Client: The target is the late competence development protein ComFB, from Microcoleaceae.

Target sequence: MLPKLINLTLYLVIKEVDSVLEDCPKQAYQAAFSIQQWRHKLINCVLNQIPNYYTIIKDMKDLPEDPTILYRCPEEQSILKALIYKSMAEVLQQNSESISGDIVQEQSSNNY

Starting minibinder: MEELIRLFERLLAEHGIDPAELTPRERRQLRRMAEFYLEGEGSVEARLPIPPDRPIPASAFEAQLAQ

Predicted complex (target, then binder):
Amino acid sequence: MLPKLINLTLYLVIKEVDSVLEDCPKQAYQAAFSIQQWRHKLINCVLNQIPNYYTIIKDMKDLPEDPTILYRCPEEQSILKALIYKSMAEVLQQNSESISGDIVQEQSSNNY
Amino acid sequence: MEELIRLFERLLAEHGIDPAELTPRERRQLRRMAEFYLEGEGSVEARLPIPPDRPIPASAFEAQLAQ
Repeated sequence: MLPKLINLTLYLVIKEVDSVLEDCPKQAYQAAFSIQQWRHKLINCVLNQIPNYYTIIKDMKDLPEDPTILYRCPEEQSILKALIYKSMAEVLQQNSESISGDIVQEQSSNNY
Repeated sequence: MEELIRLFERLLAEHGIDPAELTPRERRQLRRMAEFYLEGEGSVEARLPIPPDRPIPASAFEAQLAQ
């Protein structure tokens, strides 16, 4: 089995973005970041604001099924969730016209 | 050991992390990861942190996102 390089921070952020969106009271955030292009831009925005932790594993089964065990303390989770929420607001603010247009296009694609 | 470290450097380069730009602290951690790997410690506890002042392009993440 060849060694694999894994971005552990990405693994964690994916799960936390989904968690934040499920609990988010703002429907505009849920609508915007349900679009994959904008979800990926959010993830990339978050990853470029924090240290990214990489590891080498022998086998994919070495990755935990629940990535939240990767936190060293509970404060890390709270900090990451706050950063995700802040980053959602920044992405929306900087891209508001394009995101609004993409939401409208997504809602009308049912005629296809 | 040195062959393994060269392999890890190649993997880092494939993910957009230039091995020539690693700091001495980061190189020490890479060597520690290689030691853990050789001892059979397939653990996520041996981690190489890459700070945000070296931005990683989105394309480096997309292969892992597809998994």

Consultant: Every structure and binding outcome here is predicted, not measured.

Client: The first step combines A46V, R47V, P51D and I56F. Should it bind worse than the starting design?

Consultant: Yes, it is predicted to bind worse, so the start remains the incumbent, our best design so far. All four swaps sit in binder loops. Originally, Ala46 and Ile56 make backbone hydrogen bonds to target Thr55 and Asn48, Arg47 lies against target Leu8, Tyr53 and Leu70, and Pro51 only grazes the target. The variant has no reliable pose, and no single swap can be blamed.

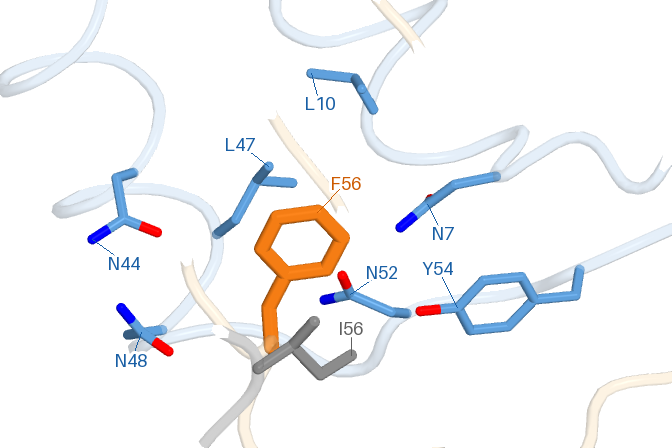
I56F near target Asn48, Asn52 and Tyr54, with the old side chain gray, the new one orange and target residues blue. The close-ups each come from a single predicted structure, whose polar contacts are dashed; some don't hold up in repeat predictions, and the text doesn't count them.

Client: Do L11K, R47F, L48I and I50V together compromise recognition?

Consultant: Yes, predicted recognition suffers badly, and the binder cannot be placed with confidence. In the incumbent, Leu11 in the first helix touches target Pro3 and Leu5, while binder strand residues Leu48 and Ile50 pair backbones with target Tyr54 and Asn52. A charge on that greasy patch, or a disturbed strand, could be responsible.

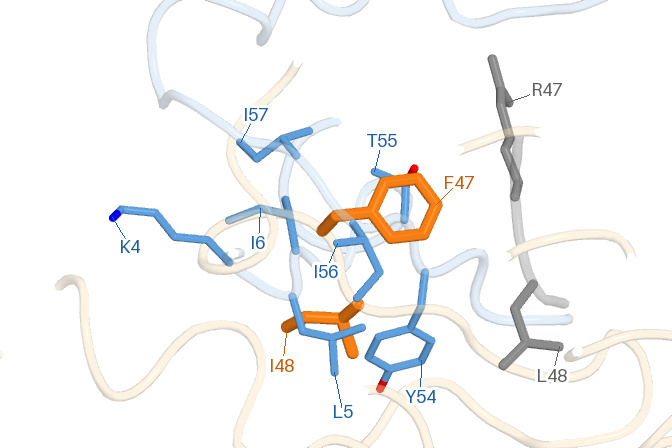
R47F and L48I laid onto the earlier pose, near target Tyr54, Thr55 and Ile56.

Client: Is it true that S43P leaves binding unaffected?

Consultant: Yes, predicted binding is essentially unchanged, and the swap is not kept. This binder loop serine skims target Thr55, and proline skims Thr55 and Ile57, so little seems to be at stake.

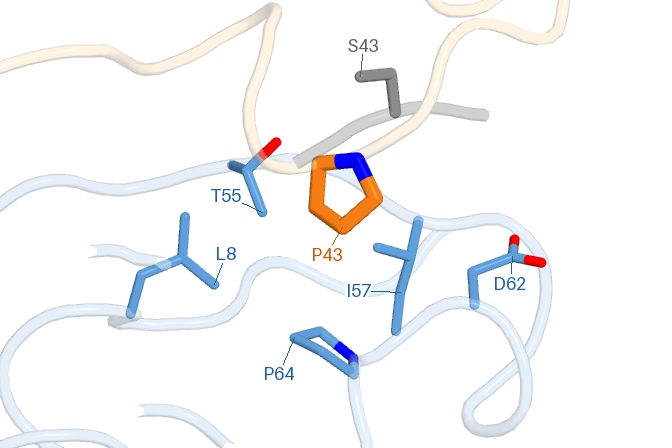
S43P near target Thr55 and Ile57.

Client: Is the M33H version a better binder than the incumbent?

Consultant: No, it should be poorer. Met33, in the binder's second helix, rests on target Thr55 and Ile56. Histidine yields no trustworthy pose, perhaps because a polar ring substitutes badly for a flexible nonpolar chain.

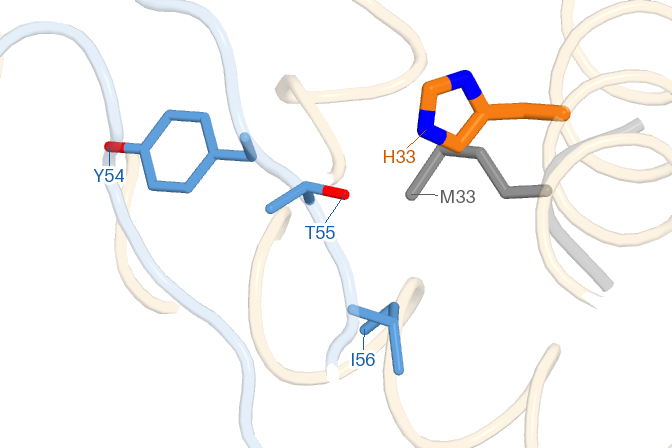
M33H laid onto the earlier pose, beside target Tyr54, Thr55 and Ile56.

Client: Should L12T bind worse than the incumbent?

Consultant: Yes, the prediction is worse. Leu12, in the binder's first helix, meets target Leu5. Shorter, more polar threonine probably covers that leucine less well, though there is no dependable pose to confirm it.

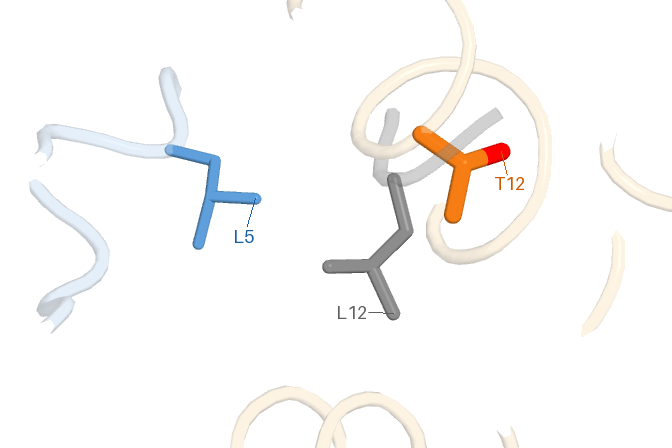
L12T beside target Leu5.

Client: Does H15Q compromise recognition?

Consultant: No, modelled recognition is about the same, so the incumbent stays. Either side chain reaches target Leu5 from the first helix, suggesting the ring is dispensable. Elsewhere, binder Phe61 gains target His40, while binder Pro52 and Leu65 lose target Pro51 and Leu10, respectively.

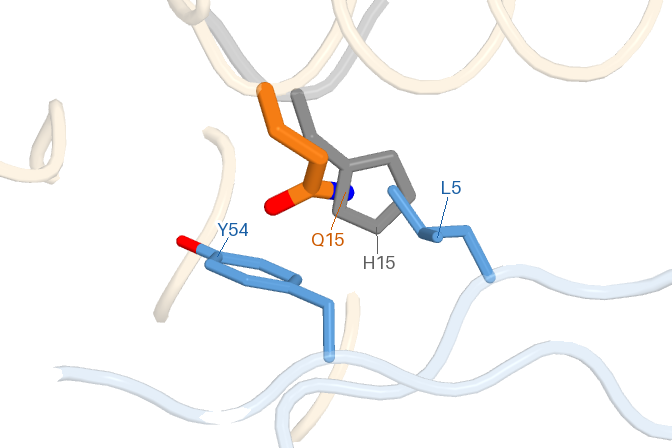
H15Q beside target Leu5 and Tyr54.

Client: Would L11Q, G40N, R47D and Q67N leave binding unaffected?

Consultant: No, binding is expected to drop, and no convincing pose emerges. Binder loop residues Gly40 and Gln67 hardly reach the target to begin with. Likelier causes are polar glutamine facing target Pro3 and Leu5, or short, charged aspartate facing target Leu8 and Tyr53, but the step cannot separate them.

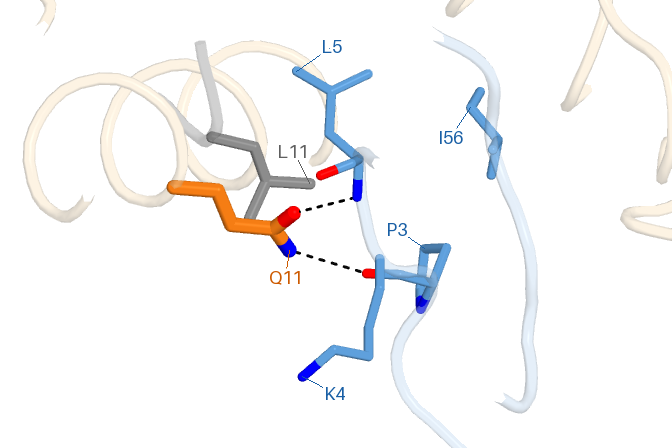
L11Q near target Pro3, Lys4 and Leu5.

Client: Is Y37K an improvement on the incumbent?

Consultant: No, it is predicted to be far poorer. Tyr37, in the binder's second helix, lies across target Pro3, Ile56 and Lys58. Lysine leaves the pose uncertain; plausibly it lacks the ring's broad surface and repels target Lys58.

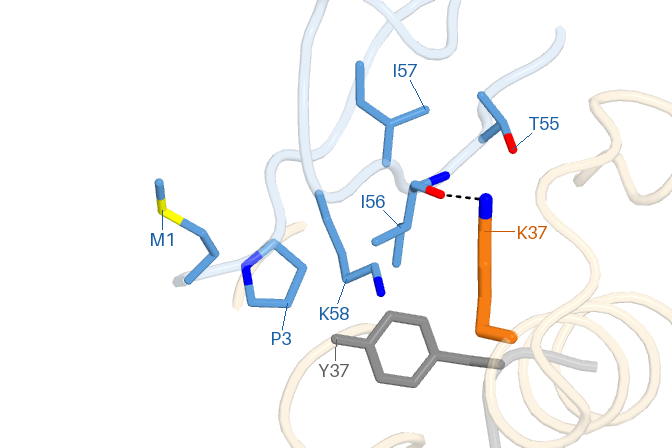
Y37K near target Pro3, Ile56 and Lys58.

Client: Should we expect F8H to bind worse?

Consultant: Yes, far worse in the prediction, with no settled pose. Phe8, in the binder's first helix, covers target Pro3 and Ile56. Histidine is also a ring, but smaller and polar, so this patch appears to need hydrophobic bulk.

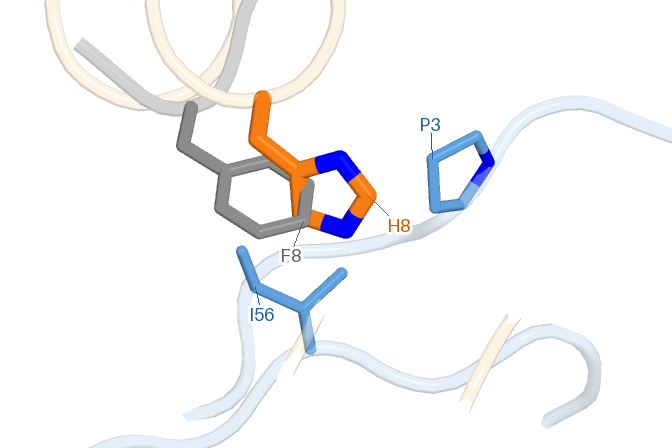
F8H beside target Pro3 and Ile56.

Client: Does A58T harm recognition?

Consultant: No, computed recognition holds level, and alanine stays. Both residues merely brush target Asn44 from the third helix. Binder Gln64 picks up target Ile6, without evident benefit.

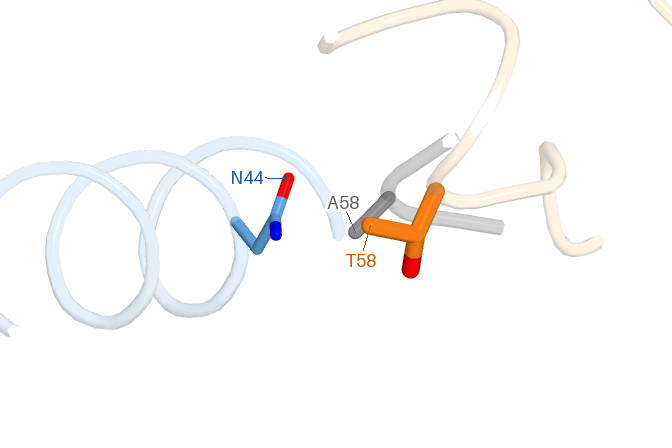
A58T beside target Asn44.

Client: Is binding indifferent to P49N?

Consultant: No, predicted binding rises, and this becomes the incumbent. Both residues lean on target Tyr53, so the contacts do not explain the gain. Possibly removing proline lets the binder's strand adopt a more comfortable shape.

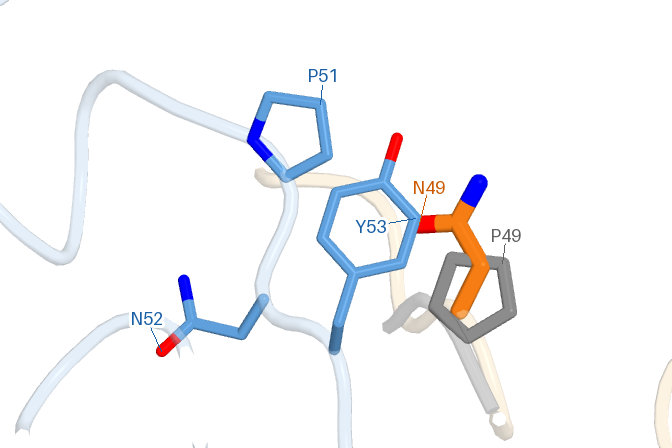
P49N near target Pro51, Asn52 and Tyr53.

Client: Does adding M33L, R47L, A58E and F61T make a better binder?

Consultant: Yes, it is predicted to be far better, and all four carry forward. In the binder's third helix, Glu58 forms a salt bridge with target Lys41, which alanine cannot. Thr61 gives up phenylalanine's contacts with target Leu10 and Leu47 but hydrogen-bonds to target Asn44. Binder Leu33 retains target Ile56, and binder Leu47 retains target Tyr53.

The binder's loop contacts change too: Ser43 gains target Asp62 and Pro64, and Val44 gains target Ile69, while Ala46 loses its bond to target Thr55. The new polar pairings are an attractive explanation, but no swap is isolated.

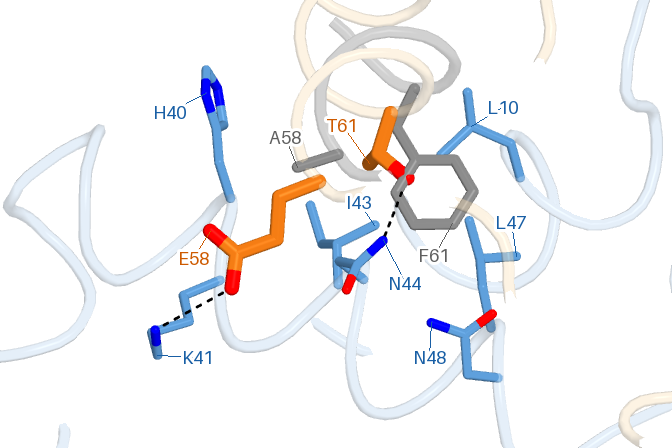
F61T and A58E near target Leu10, Lys41, Asn44 and Leu47.

Client: Should L65S bind worse than this new incumbent?

Consultant: Yes, predicted binding is far worse. Leu65, in the binder's third helix, nestles among target Leu10, Ile14, His40 and Ile43. Serine makes no lasting contact, the pose shifts, and binder Tyr37 and Ser43 lose hydrogen bonds. Leucine seems to act as a hydrophobic anchor.

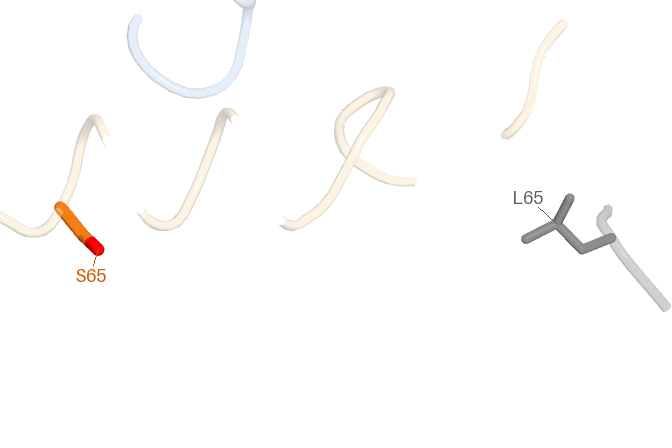
L65S with the old binder laid onto the new pose, and no target residue near enough to draw.

Client: Does V44Y compromise recognition?

Consultant: Yes, modelled recognition weakens. Binder Val44 touches target Pro64 and Ile69 from its loop, whereas tyrosine keeps only Ile69. The ring may be too large to sit against both.

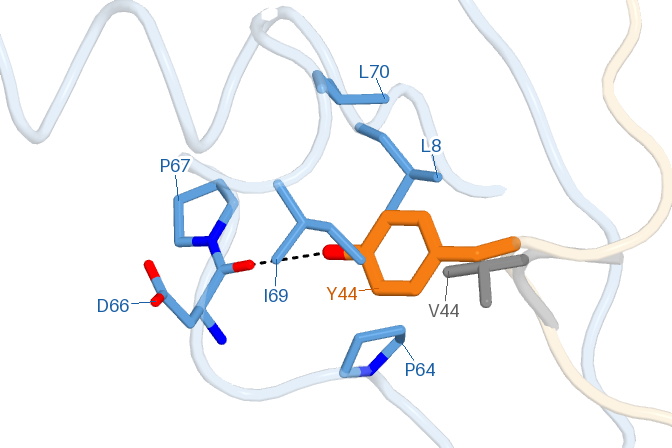
V44Y near target Pro64, Ile69 and Leu70.

Client: Is it true that Y37W makes no difference?

Consultant: No, binding is predicted to drop. Tryptophan keeps target Pro3, Ile56 and Lys58 and adds Ile57, but the backbone hydrogen bond to Lys58 goes. Binder Leu33 and Ser43 also lose contacts. With lysine faring badly too, the site seems to favor a ring of tyrosine's size.

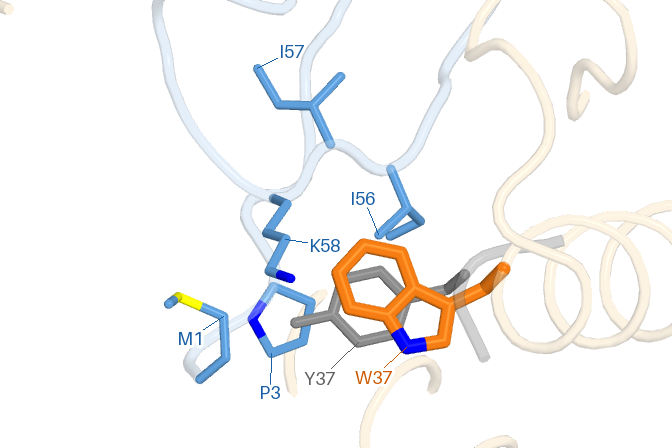
Y37W near target Pro3, Ile56, Ile57 and Lys58.

Client: Is the version with G42P and S43P better than the incumbent?

Consultant: Yes, it should bind better, and it takes over. The contacts do not show why: neither proline holds the target steadily, binder Ser43's contacts with target Thr55, Asp62 and Pro64 vanish, and binder His15 loses a hydrogen bond to target Leu5. The prolines may stiffen the loop. S43P alone is neutral in the starting design, but that different background prevents crediting G42P.

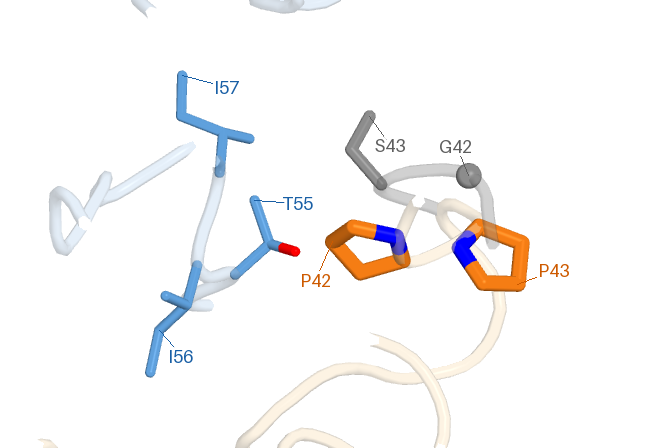
S43P and G42P near target Thr55, Ile56 and Ile57, with the old binder laid onto the new pose.

Client: Should L11S, I17F, N49T and E58Y together bind worse?

Consultant: Yes, far worse by prediction. Binder Tyr58 lies along target His40, Lys41 and Asn44 but cannot form the salt bridge, and binder Ser11 touches target Leu5 instead of Pro3. The binder's loop Phe17 and strand Thr49 keep their target partners, Tyr54 and Tyr53. Losing the charge pair and the leucine may both matter.

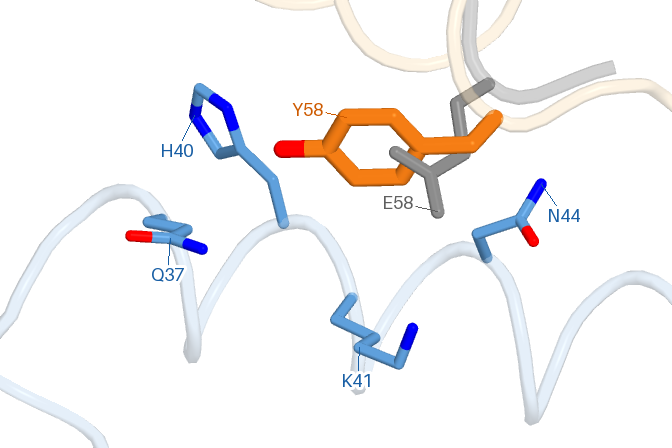
E58Y near target His40, Lys41 and Asn44.

Client: Which design is best overall?

Consultant: The one carrying M33L, G42P, S43P, R47L, P49N, A58E and F61T. It has a confidently modelled interface and is predicted to bind far better than the start.

Its sequence: MEELIRLFERLLAEHGIDPAELTPRERRQLRRLAEFYLEGEPPVEALLNIPPDRPIPESATEAQLAQ

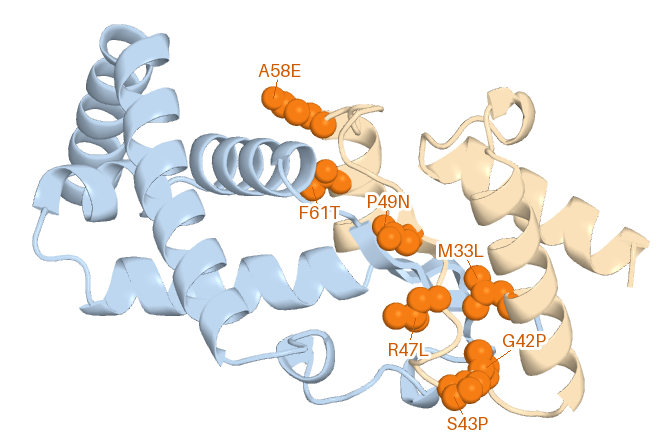
The whole final complex, with the target pale blue, the binder pale orange and side chains that differ from the start as orange spheres.

Client: What does this target want from a binder?

Consultant: The predictions favor hydrophobic cover for target Pro3, Leu5 and Ile56, supplied by binder Phe8, Leu12 and Tyr37 alongside leucines at 7, 11 and 33. Binder Leu48 and Ile50 pair with the target's strand, with asparagine preferred to proline between them. The preceding loop does best with prolines at 42 and 43 and compact valine at 44.

In the binder's third helix, they favor Leu65 against target Leu10 and Ile14. Binder Glu58 and Thr61 complement target Lys41 and Asn44, though their support comes from combined swaps.

They argue against histidine at binder positions 8 and 33, small polar residues at 12 and 65, lysine or tryptophan at 37, and tyrosine at 44. Polar residues at 11 are also suspect, although they appear only alongside other swaps.